# Fitting a nanobody to the strands of an inhibitor I9 domain

An exposed β-sheet poses a double problem for a binder: its nonpolar side chains need covering, while any backbone groups buried along its edge need hydrogen-bond partners. The target here, an inhibitor I9 domain-containing protein from Conidiobolus coronatus, offers such a surface, with acidic loops nearby. The binder is a nanobody of 119 residues. Every structure and binding effect described is computed, not measured.

Target sequence: MESHGLYIITLKEKKDIQLLEDIKSKVLDSVKNLGGNIVENDHNITAAEAEINNVLFVNLPHDDYDKLLDNPHVETVAPLVVV

Starting nanobody: QVQLVESGGGLVQPGGSLRLSCAASGFTLSDYNLYWVRQAPGKGPEWLSHMSKDGGTIKYTDSVKGRFTISRDNAKNTLYLQMNSLKPDDTAVYYCVALRIKGPPFAYWGQGTQVTVSS

Predicted structure:
């Protein structure tokens, strides 16, 4: 029914926080190119969220969400299922 | 049938405590990466805490670190969030999320439990 849905993106493991921020930026570009957006609070992107931030919460088209796997930094793309 | 049921929310005064529960049925929580997420009115979801499926990695966002504690009881198939020193800014619907990465990945998301911190 809706063209877009909510997805959880996991990133391939990185230990370096600065590298992880660069990778998030590249993955965000891929999300935008697919017609999606990162879903976050305005004030919740901080260095401390880096401890959780190998996981991104995004809005993506249902038809093309799996194409995000073409980004080499993306480990998985998981649809959210309300149960 | 797969279910995630959050409970334990309610109205509490600032400085108070609540313990949230997330009871799973139809699947085993220890096979999943687990998260607590909250959503305040008119805002997007905010990641709060994470526990890896083996329980070896536990992480918190800065705004709750030192106040909130994630834990799991495998025998009861239940995830917990102990919330202490609650503030009005903690008012939100709280959800547990179970993420499976193996095979076709998916994440289960419960219906949430309301927490209201108000004097």
């Amino acid at each position: 029914m809706e063209s877009h849905g909510l997805y959880i993106i996991t990133l391939k493991e990185k230990k370096d926080i600065q590298l992880l921020e660069d990778i998030k930026s590249k993955v965000l570009d891929s999300v935008k190119n697919l017609g999606g957006n990162i879903v976050e609070n305005d004030h919740n992107i901080t260095a401390a969220e880096a401890e959780i931030n190998n996981v991104l919460f995004v809005n993506l088209p249902h038809d093309d969400y799996d194409k995000l796997l073409d980004n080499p930094h993306v480990e998985t793309v998981a649809p959210l299922v309300v149960v | 049938q797969v279910q995630l049921v959050e409970s334990g929310g309610g109205l509490v005064q600032p400085g108070g405590s609540l313990r949230l529960s997330c009871a799973a049925s139809g699947f085993t929580l220890s096979d999943y990466n687990l998260y607590w997420v909250r959503q305040a009115p008119g805002k997007g979801p905010e990641w709060l805490s994470h526990m890896s499926k083996d329980g070896g990695t536990i992480k918190y966002t800065d705004s709750v670190k030192g106040r909130f504690t994630i834990s799991r009881d495998n025998a009861k198939n239940t995830l917990y969030l102990q919330m202490n020193s609650l503030k009005p800014d903690d008012t939100a619907v709280y959800y547990c999320v179970a993420l499976r990465i193996k095979g076709p990945p998916f994440a289960y998301w419960g219906q949430g439990t309301q927490v209201t911190v108000s004097s």

Numbering runs sequentially along each chain and follows no antibody scheme. In the starting model, binder A107 and W109 form backbone hydrogen bonds with the target's last strand, between P79 and V83, while binder W47 covers target I8, I52, V55 and F57. Replacements are always in the binder, and each variant is compared with the reference, the best design so far.

## 1. Positions 101, 105 and 106

The first variant changes CDR3: I to V at position 101, P to T at 105 and F to R at 106. I101 grazes target T76, P105 rests against target T76 and A78, and F106 brushes target A78, P79 and V81.

It ranks far worse, and no reliable complex emerges. Losing proline's rigidity or putting a charge beside nonpolar residues could each be responsible.

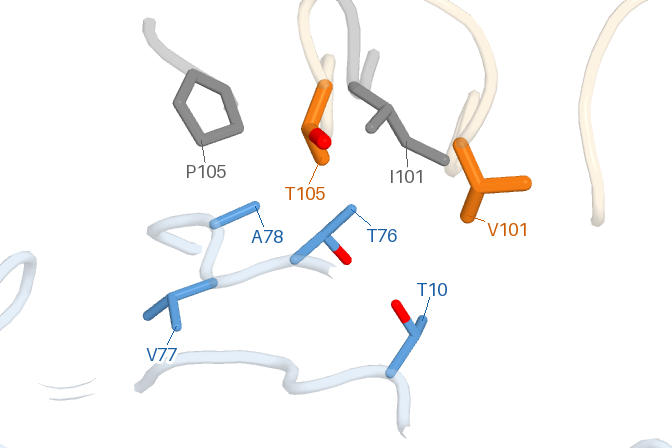
P to T at 105 and I to V at 101 near target T10, T76, V77 and A78, with old side chains gray, new ones orange and target residues blue. The close-ups each come from a single predicted structure, whose polar contacts are dashed; the discussion ignores those that don't recur across predictions.

## 2. Positions 53 and 106

This variant carries K to E at position 53 in CDR2 and F to Y at 106. K53 has no lasting target contact, and F106 lies lightly against the last strand.

It is predicted to bind much more tightly and becomes the reference. E53 also stays clear of the target, Y106 only skims target A78 and P79, and binder K59 loses target I52. These contacts do not explain the gain, and neither replacement can claim it alone.

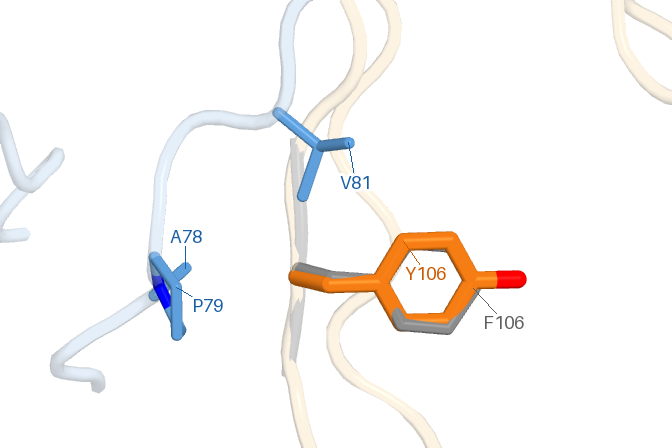
F to Y at 106 beside target A78, P79 and V81.

## 3. Positions 59, 101 and 104

The replacements are K to R at position 59, I to E at 101 and P to D at 104. K59 in CDR2 leans on target E51, I101 grazes target T76, and P104 makes no steady contact.

The variant ranks better, so all three enter the reference. R59 lies against target I52, E101 lightly touches target T10 and T76, and D104 remains free. Binder Y106 gains target V81, while binder P105 loses its packing with T76. Closer cover of nonpolar side chains may help, though the replacements' shares cannot be separated.

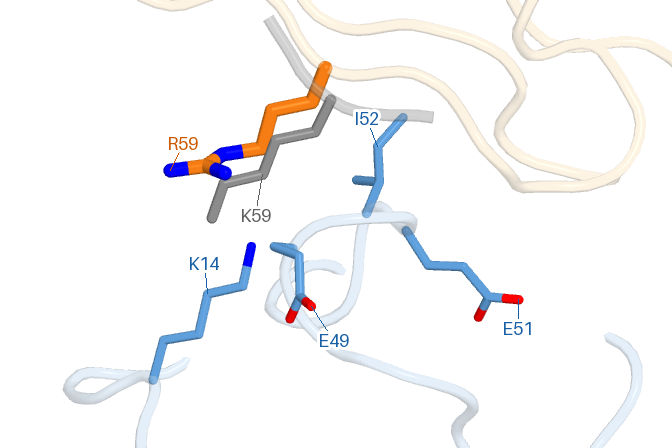
K to R at 59 with target K14, E49, E51 and I52.

## 4. Positions 59 and 108

Next come R to E at position 59 and Y to D at 108 in CDR3. R59 covers target I52, and Y108 covers target V83.

The result is expected to be a much weaker binder. E59 only skims target E51 and I52, and D108 only target V81. Binder W47 loses a hydrogen bond to target E40, and binder Y106 lets go of target P79. Both acids probably cover nonpolar surface poorly, and E51 may repel E59.

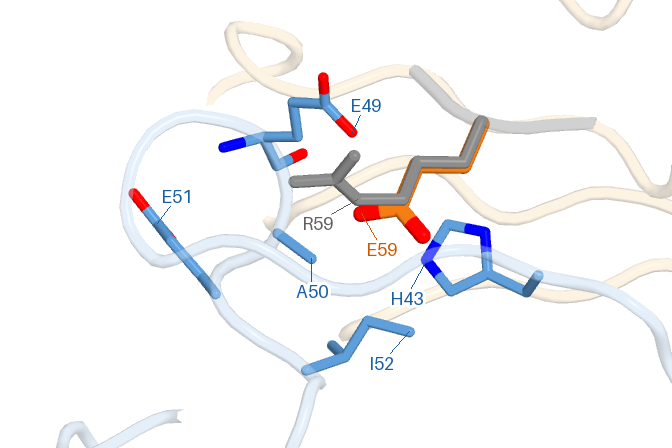
R to E at 59 near target E49, E51 and I52, with the old binder laid onto the new pose.

## 5. Positions 97, 101 and 105

This variant has V to L at position 97, E to L at 101 and P to F at 105. The old residues make only light contact: V97 with target I8 and L80, E101 with T10 and T76, and P105 with V77, A78 and P79.

It ranks far lower, with no dependable binding geometry. Light contact need not mean spare room, and the loop may also rely on proline for its shape.

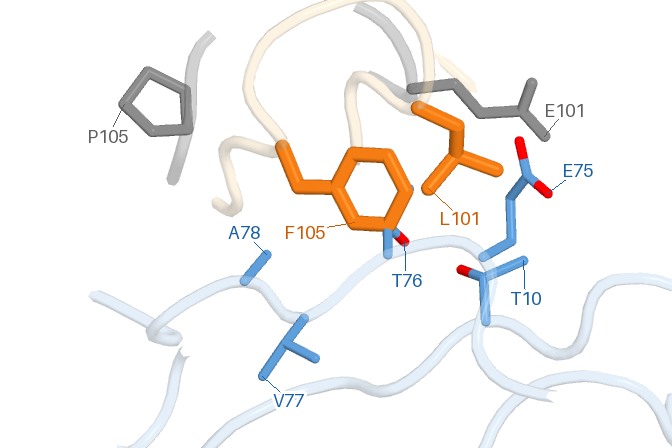
E to L at 101 and P to F at 105 near target T10, T76 and A78, laid onto the reference pose.

## 6. Positions 97, 107 and 108

Here the replacements are V to W at position 97, A to M at 107 and Y to I at 108. V97 brushes target I8 and L80. A107 touches L80 and pairs its backbone with target P79 and V81, while Y108 covers V83.

The variant underperforms heavily in silico and docks differently. W97 meets target I8 and F57, and I108 grazes D42. M107 touches target N41, F57 and L80, and its backbone now pairs with E40 and D42. The added bulk probably cannot fit the original strand pairing.

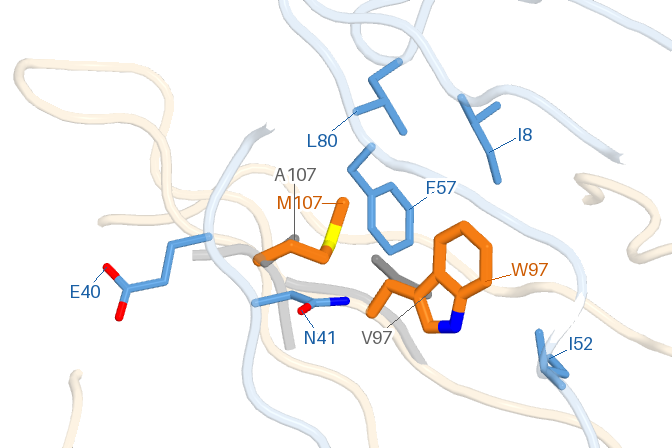
A to M at 107 and V to W at 97 among target I8, E40, N41, F57 and L80, with the old binder laid onto the new pose.

## 7. Positions 35 and 106

Y to V at position 35 in CDR1 accompanies Y to G at 106. Y35 sits against target I52 and V55, and Y106 against target P79 and V81.

Predicted binding is much weaker, and the binder finds no convincing placement. Removing both rings plausibly uncovers both patches, and glycine may loosen CDR3.

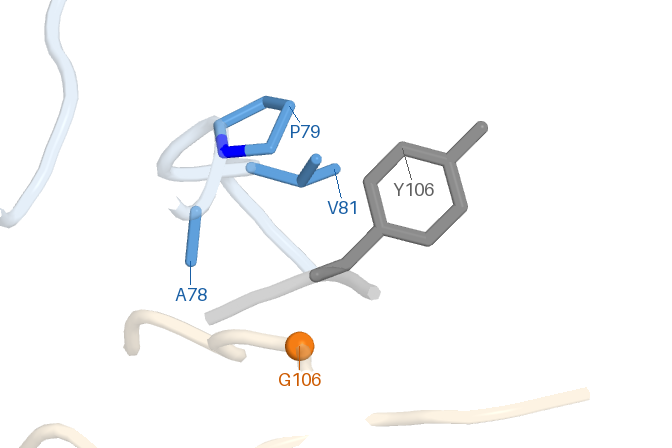
Y to G at 106 beside target A78, P79 and V81, laid onto the reference pose.

## 8. Positions 101 and 107

This variant pairs E to S at position 101 with A to W at 107. E101 skims target T10 and T76, while A107 lies on the last strand beside target L80.

It ranks far worse and yields no trustworthy complex. Tryptophan is probably too large where the backbones meet, although serine may contribute.

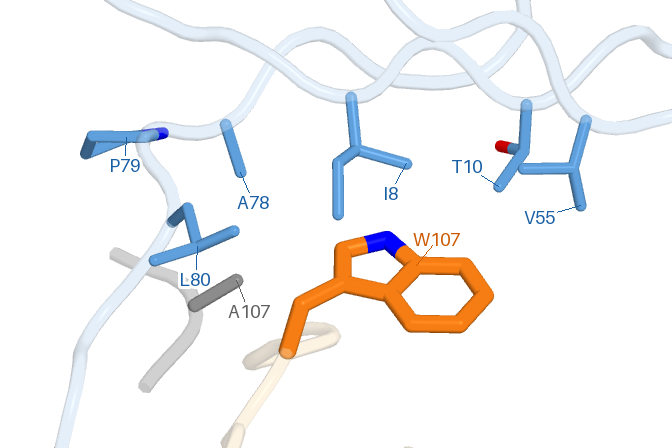
A to W at 107 among target I8, V55, A78, P79 and L80.

## 9. Positions 35, 99 and 108

The replacements are Y to L at position 35, L to R at 99 in CDR3 and Y to G at 108. The tyrosines cover target I52, V55 and V83, and L99 lightly touches target I8, T10, V55 and A78.

A much weaker binder is expected, and its placement is uncertain. Arginine would bring charge into mostly nonpolar surroundings just as two rings are lost.

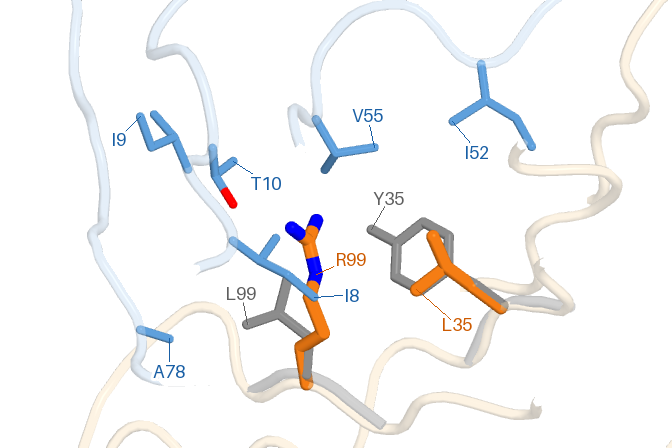
L to R at 99 and Y to L at 35 near target I8, T10, I52 and V55, laid onto the reference pose.

## 10. Positions 107 and 108

A to S at position 107 comes with Y to N at 108. The old side chains contact target L80 and V83, respectively.

This variant ranks far lower, without a settled pose. Serine is nearly as small as alanine, so bulk is an unlikely cause. Polar groups may simply suit this nonpolar stretch poorly.

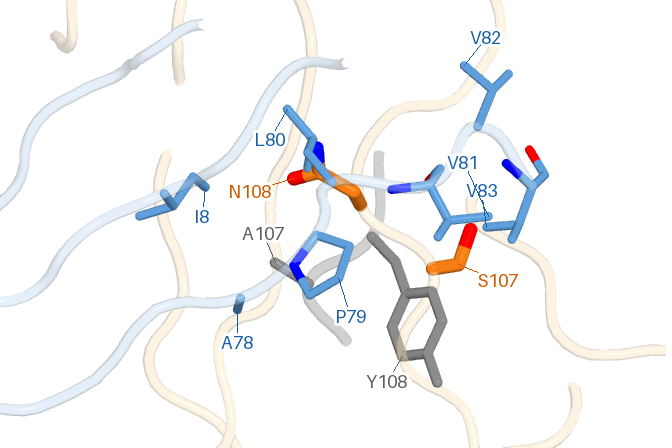
A to S at 107 and Y to N at 108 along target P79 to V83, laid onto the reference pose.

## 11. Positions 107 and 108

The same pair now receives A to D at position 107 and Y to E at 108, again where the binder meets target L80 and V83.

It underperforms by a wide margin in silico, and no credible complex forms. Carboxylates are costly to strip of water, and this strand has no positive side chain to compensate.

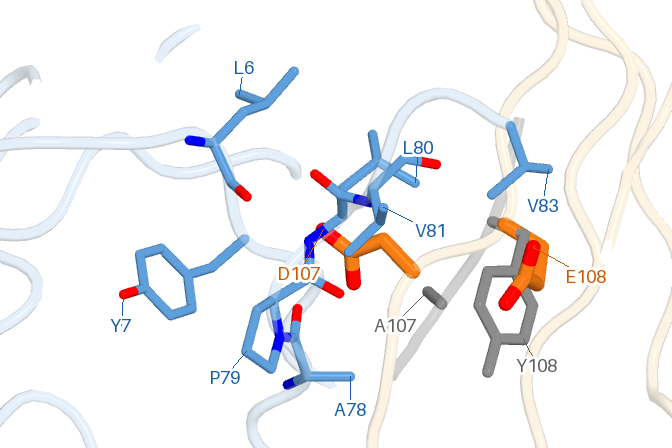
A to D at 107 and Y to E at 108 near target P79, L80, V81 and V83, laid onto the reference pose.

## 12. Positions 35 and 108

This variant makes Y to R at position 35 and Y to S at 108. Y35 contacts target I52 and V55, and Y108 contacts target V83.

It is predicted to bind far more weakly, with no reliable orientation. Neither new side chain is likely to match a ring's cover of these branched residues.

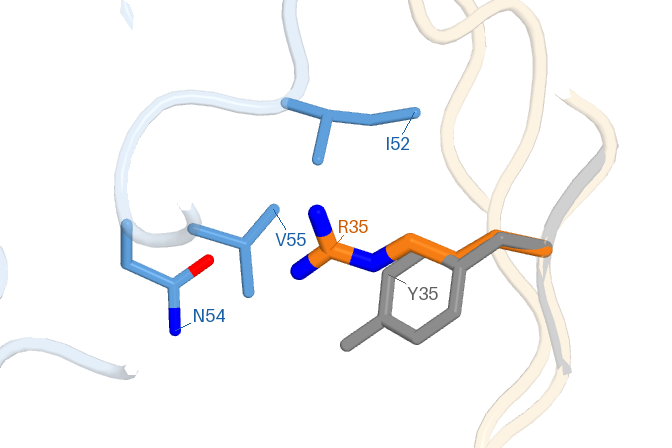
Y to R at 35 near target I52, N54 and V55, laid onto the reference pose.

## 13. Positions 35, 99 and 105

Y to W at position 35 joins L to R at 99 and P to A at 105. Y35 covers target I52 and V55, L99 brushes the sheet around target I8, and P105 skims target V77 to P79.

The variant ranks far worse and its pose is unresolved. Position 35 stays aromatic, but the larger ring, the charge at 99 or a looser loop could each be at fault.

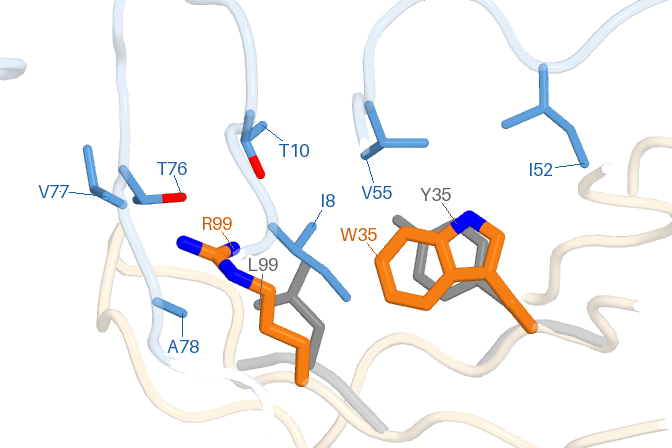
L to R at 99 and Y to W at 35 near target I8, T10, I52 and V55, laid onto the reference pose.

## 14. Positions 35 and 105

The replacements are Y to H at position 35, which faces target I52 and V55, and P to L at 105, which grazes target V77 to P79.

Expected binding is much weaker, and no firm docking results. Histidine is smaller and more polar than tyrosine. Proline's loss again accompanies a steep drop, suggesting a structural role.

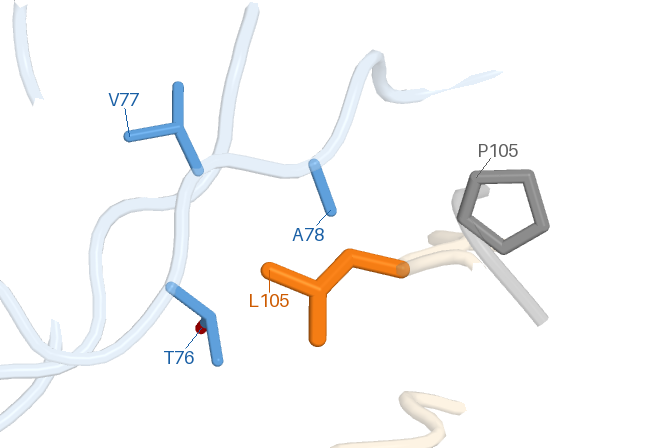
P to L at 105 beside target T76, V77 and A78, laid onto the reference pose.

## 15. Positions 59 and 107

R to K at position 59 is combined with A to L at 107. R59 touches target I52, and A107 pairs with target P79 and V81.

The variant ranks far lower, and the binder shifts. K59 now meets target V82. Like methionine earlier, L107 bonds to the backbone of target E40 and D42 and touches N41, F57 and L80. Binder P45 loses target F57, and binder W47 loses E40 and V55. Since K59 is compatible with the original pose, crowding at 107 is the likelier cause.

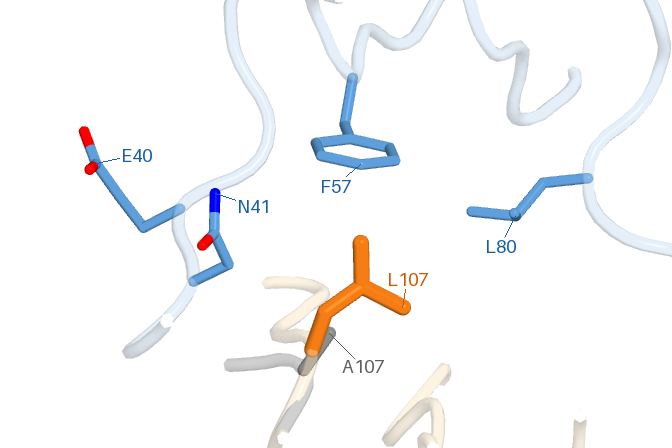
A to L at 107 with target E40, N41, F57 and L80, the old binder laid onto the new pose.

## 16. Positions 35, 59 and 99

This variant has Y to K at position 35, R to S at 59 and L to P at 99. Y35 and R59 share target I52, and L99 lightly meets target I8 and V55.

It underperforms badly in silico, with no dependable pose. Cover of I52 probably thins, and proline may distort the base of CDR3.

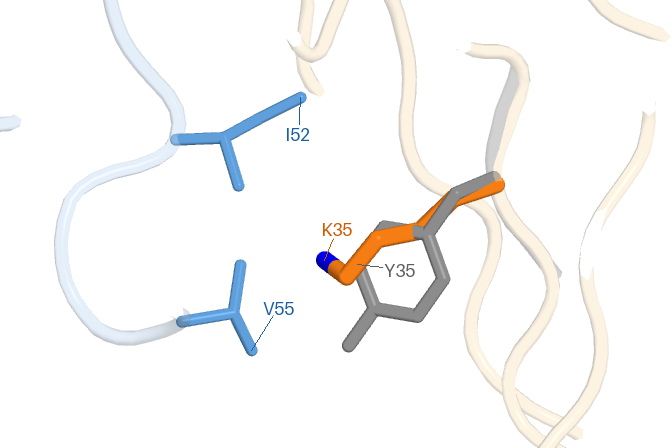
Y to K at 35 beside target I52 and V55, laid onto the reference pose.

## 17. Positions 56, 59 and 101

G to D at position 56 in CDR2 comes with R to K at 59 and E to I at 101. G56 has no steady target contact, R59 touches target I52, and E101 grazes target T10 and T76.

The variant ranks far worse and cannot be placed with confidence. K59 and I101 both occur in earlier references, so aspartate may be straining a turn that needs glycine, but the contacts do not settle this.

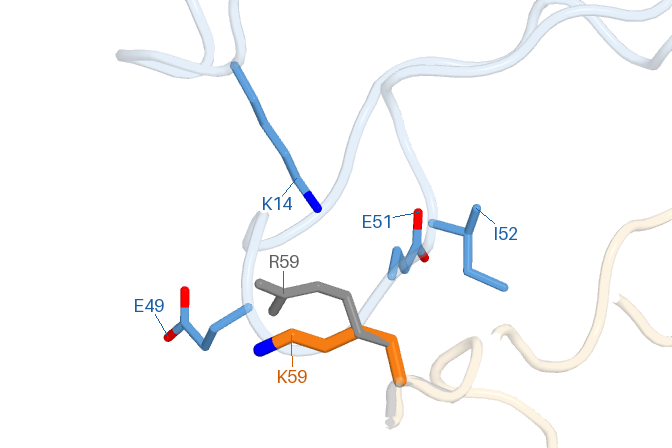
R to K at 59 near target K14, E49, E51 and I52, laid onto the reference pose.

## What the target wants

The best design is variant 3, which carries E53, R59, E101, D104 and Y106. It ranks far better than the start, and its predicted interface is moderately confident.

Final nanobody: QVQLVESGGGLVQPGGSLRLSCAASGFTLSDYNLYWVRQAPGKGPEWLSHMSEDGGTIRYTDSVKGRFTISRDNAKNTLYLQMNSLKPDDTAVYYCVALREKGDPYAYWGQGTQVTVSS

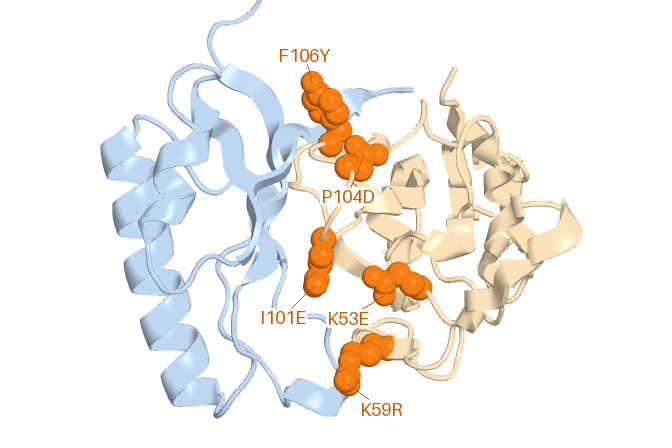
The whole final complex, with the target pale blue, the binder pale orange and side chains that differ from the start as orange spheres.

The predictions favor backbone pairing of binder A107 and W109 with the target's last strand, with a small nonpolar side chain at 107 and tyrosines on either side covering target P79, V81 and V83. Binder Y35, W47, H50 and R59 gather around target I52, while framework V37, P45, W47 and W109 cover target F57. The framework contacts are modelled but untested by replacement, as is a possible repulsion between binder D62 and target E51.

The predictions also favor keeping V97, L99 and P105, despite their light contacts. They disfavor bulk or polarity at 107, loss of tyrosine at 35 or 108, and new charges against the nonpolar sheet, whereas acids are accommodated at the peripheral positions 53, 101 and 104. Because every variant combines replacements, each preference for a single position remains an inference.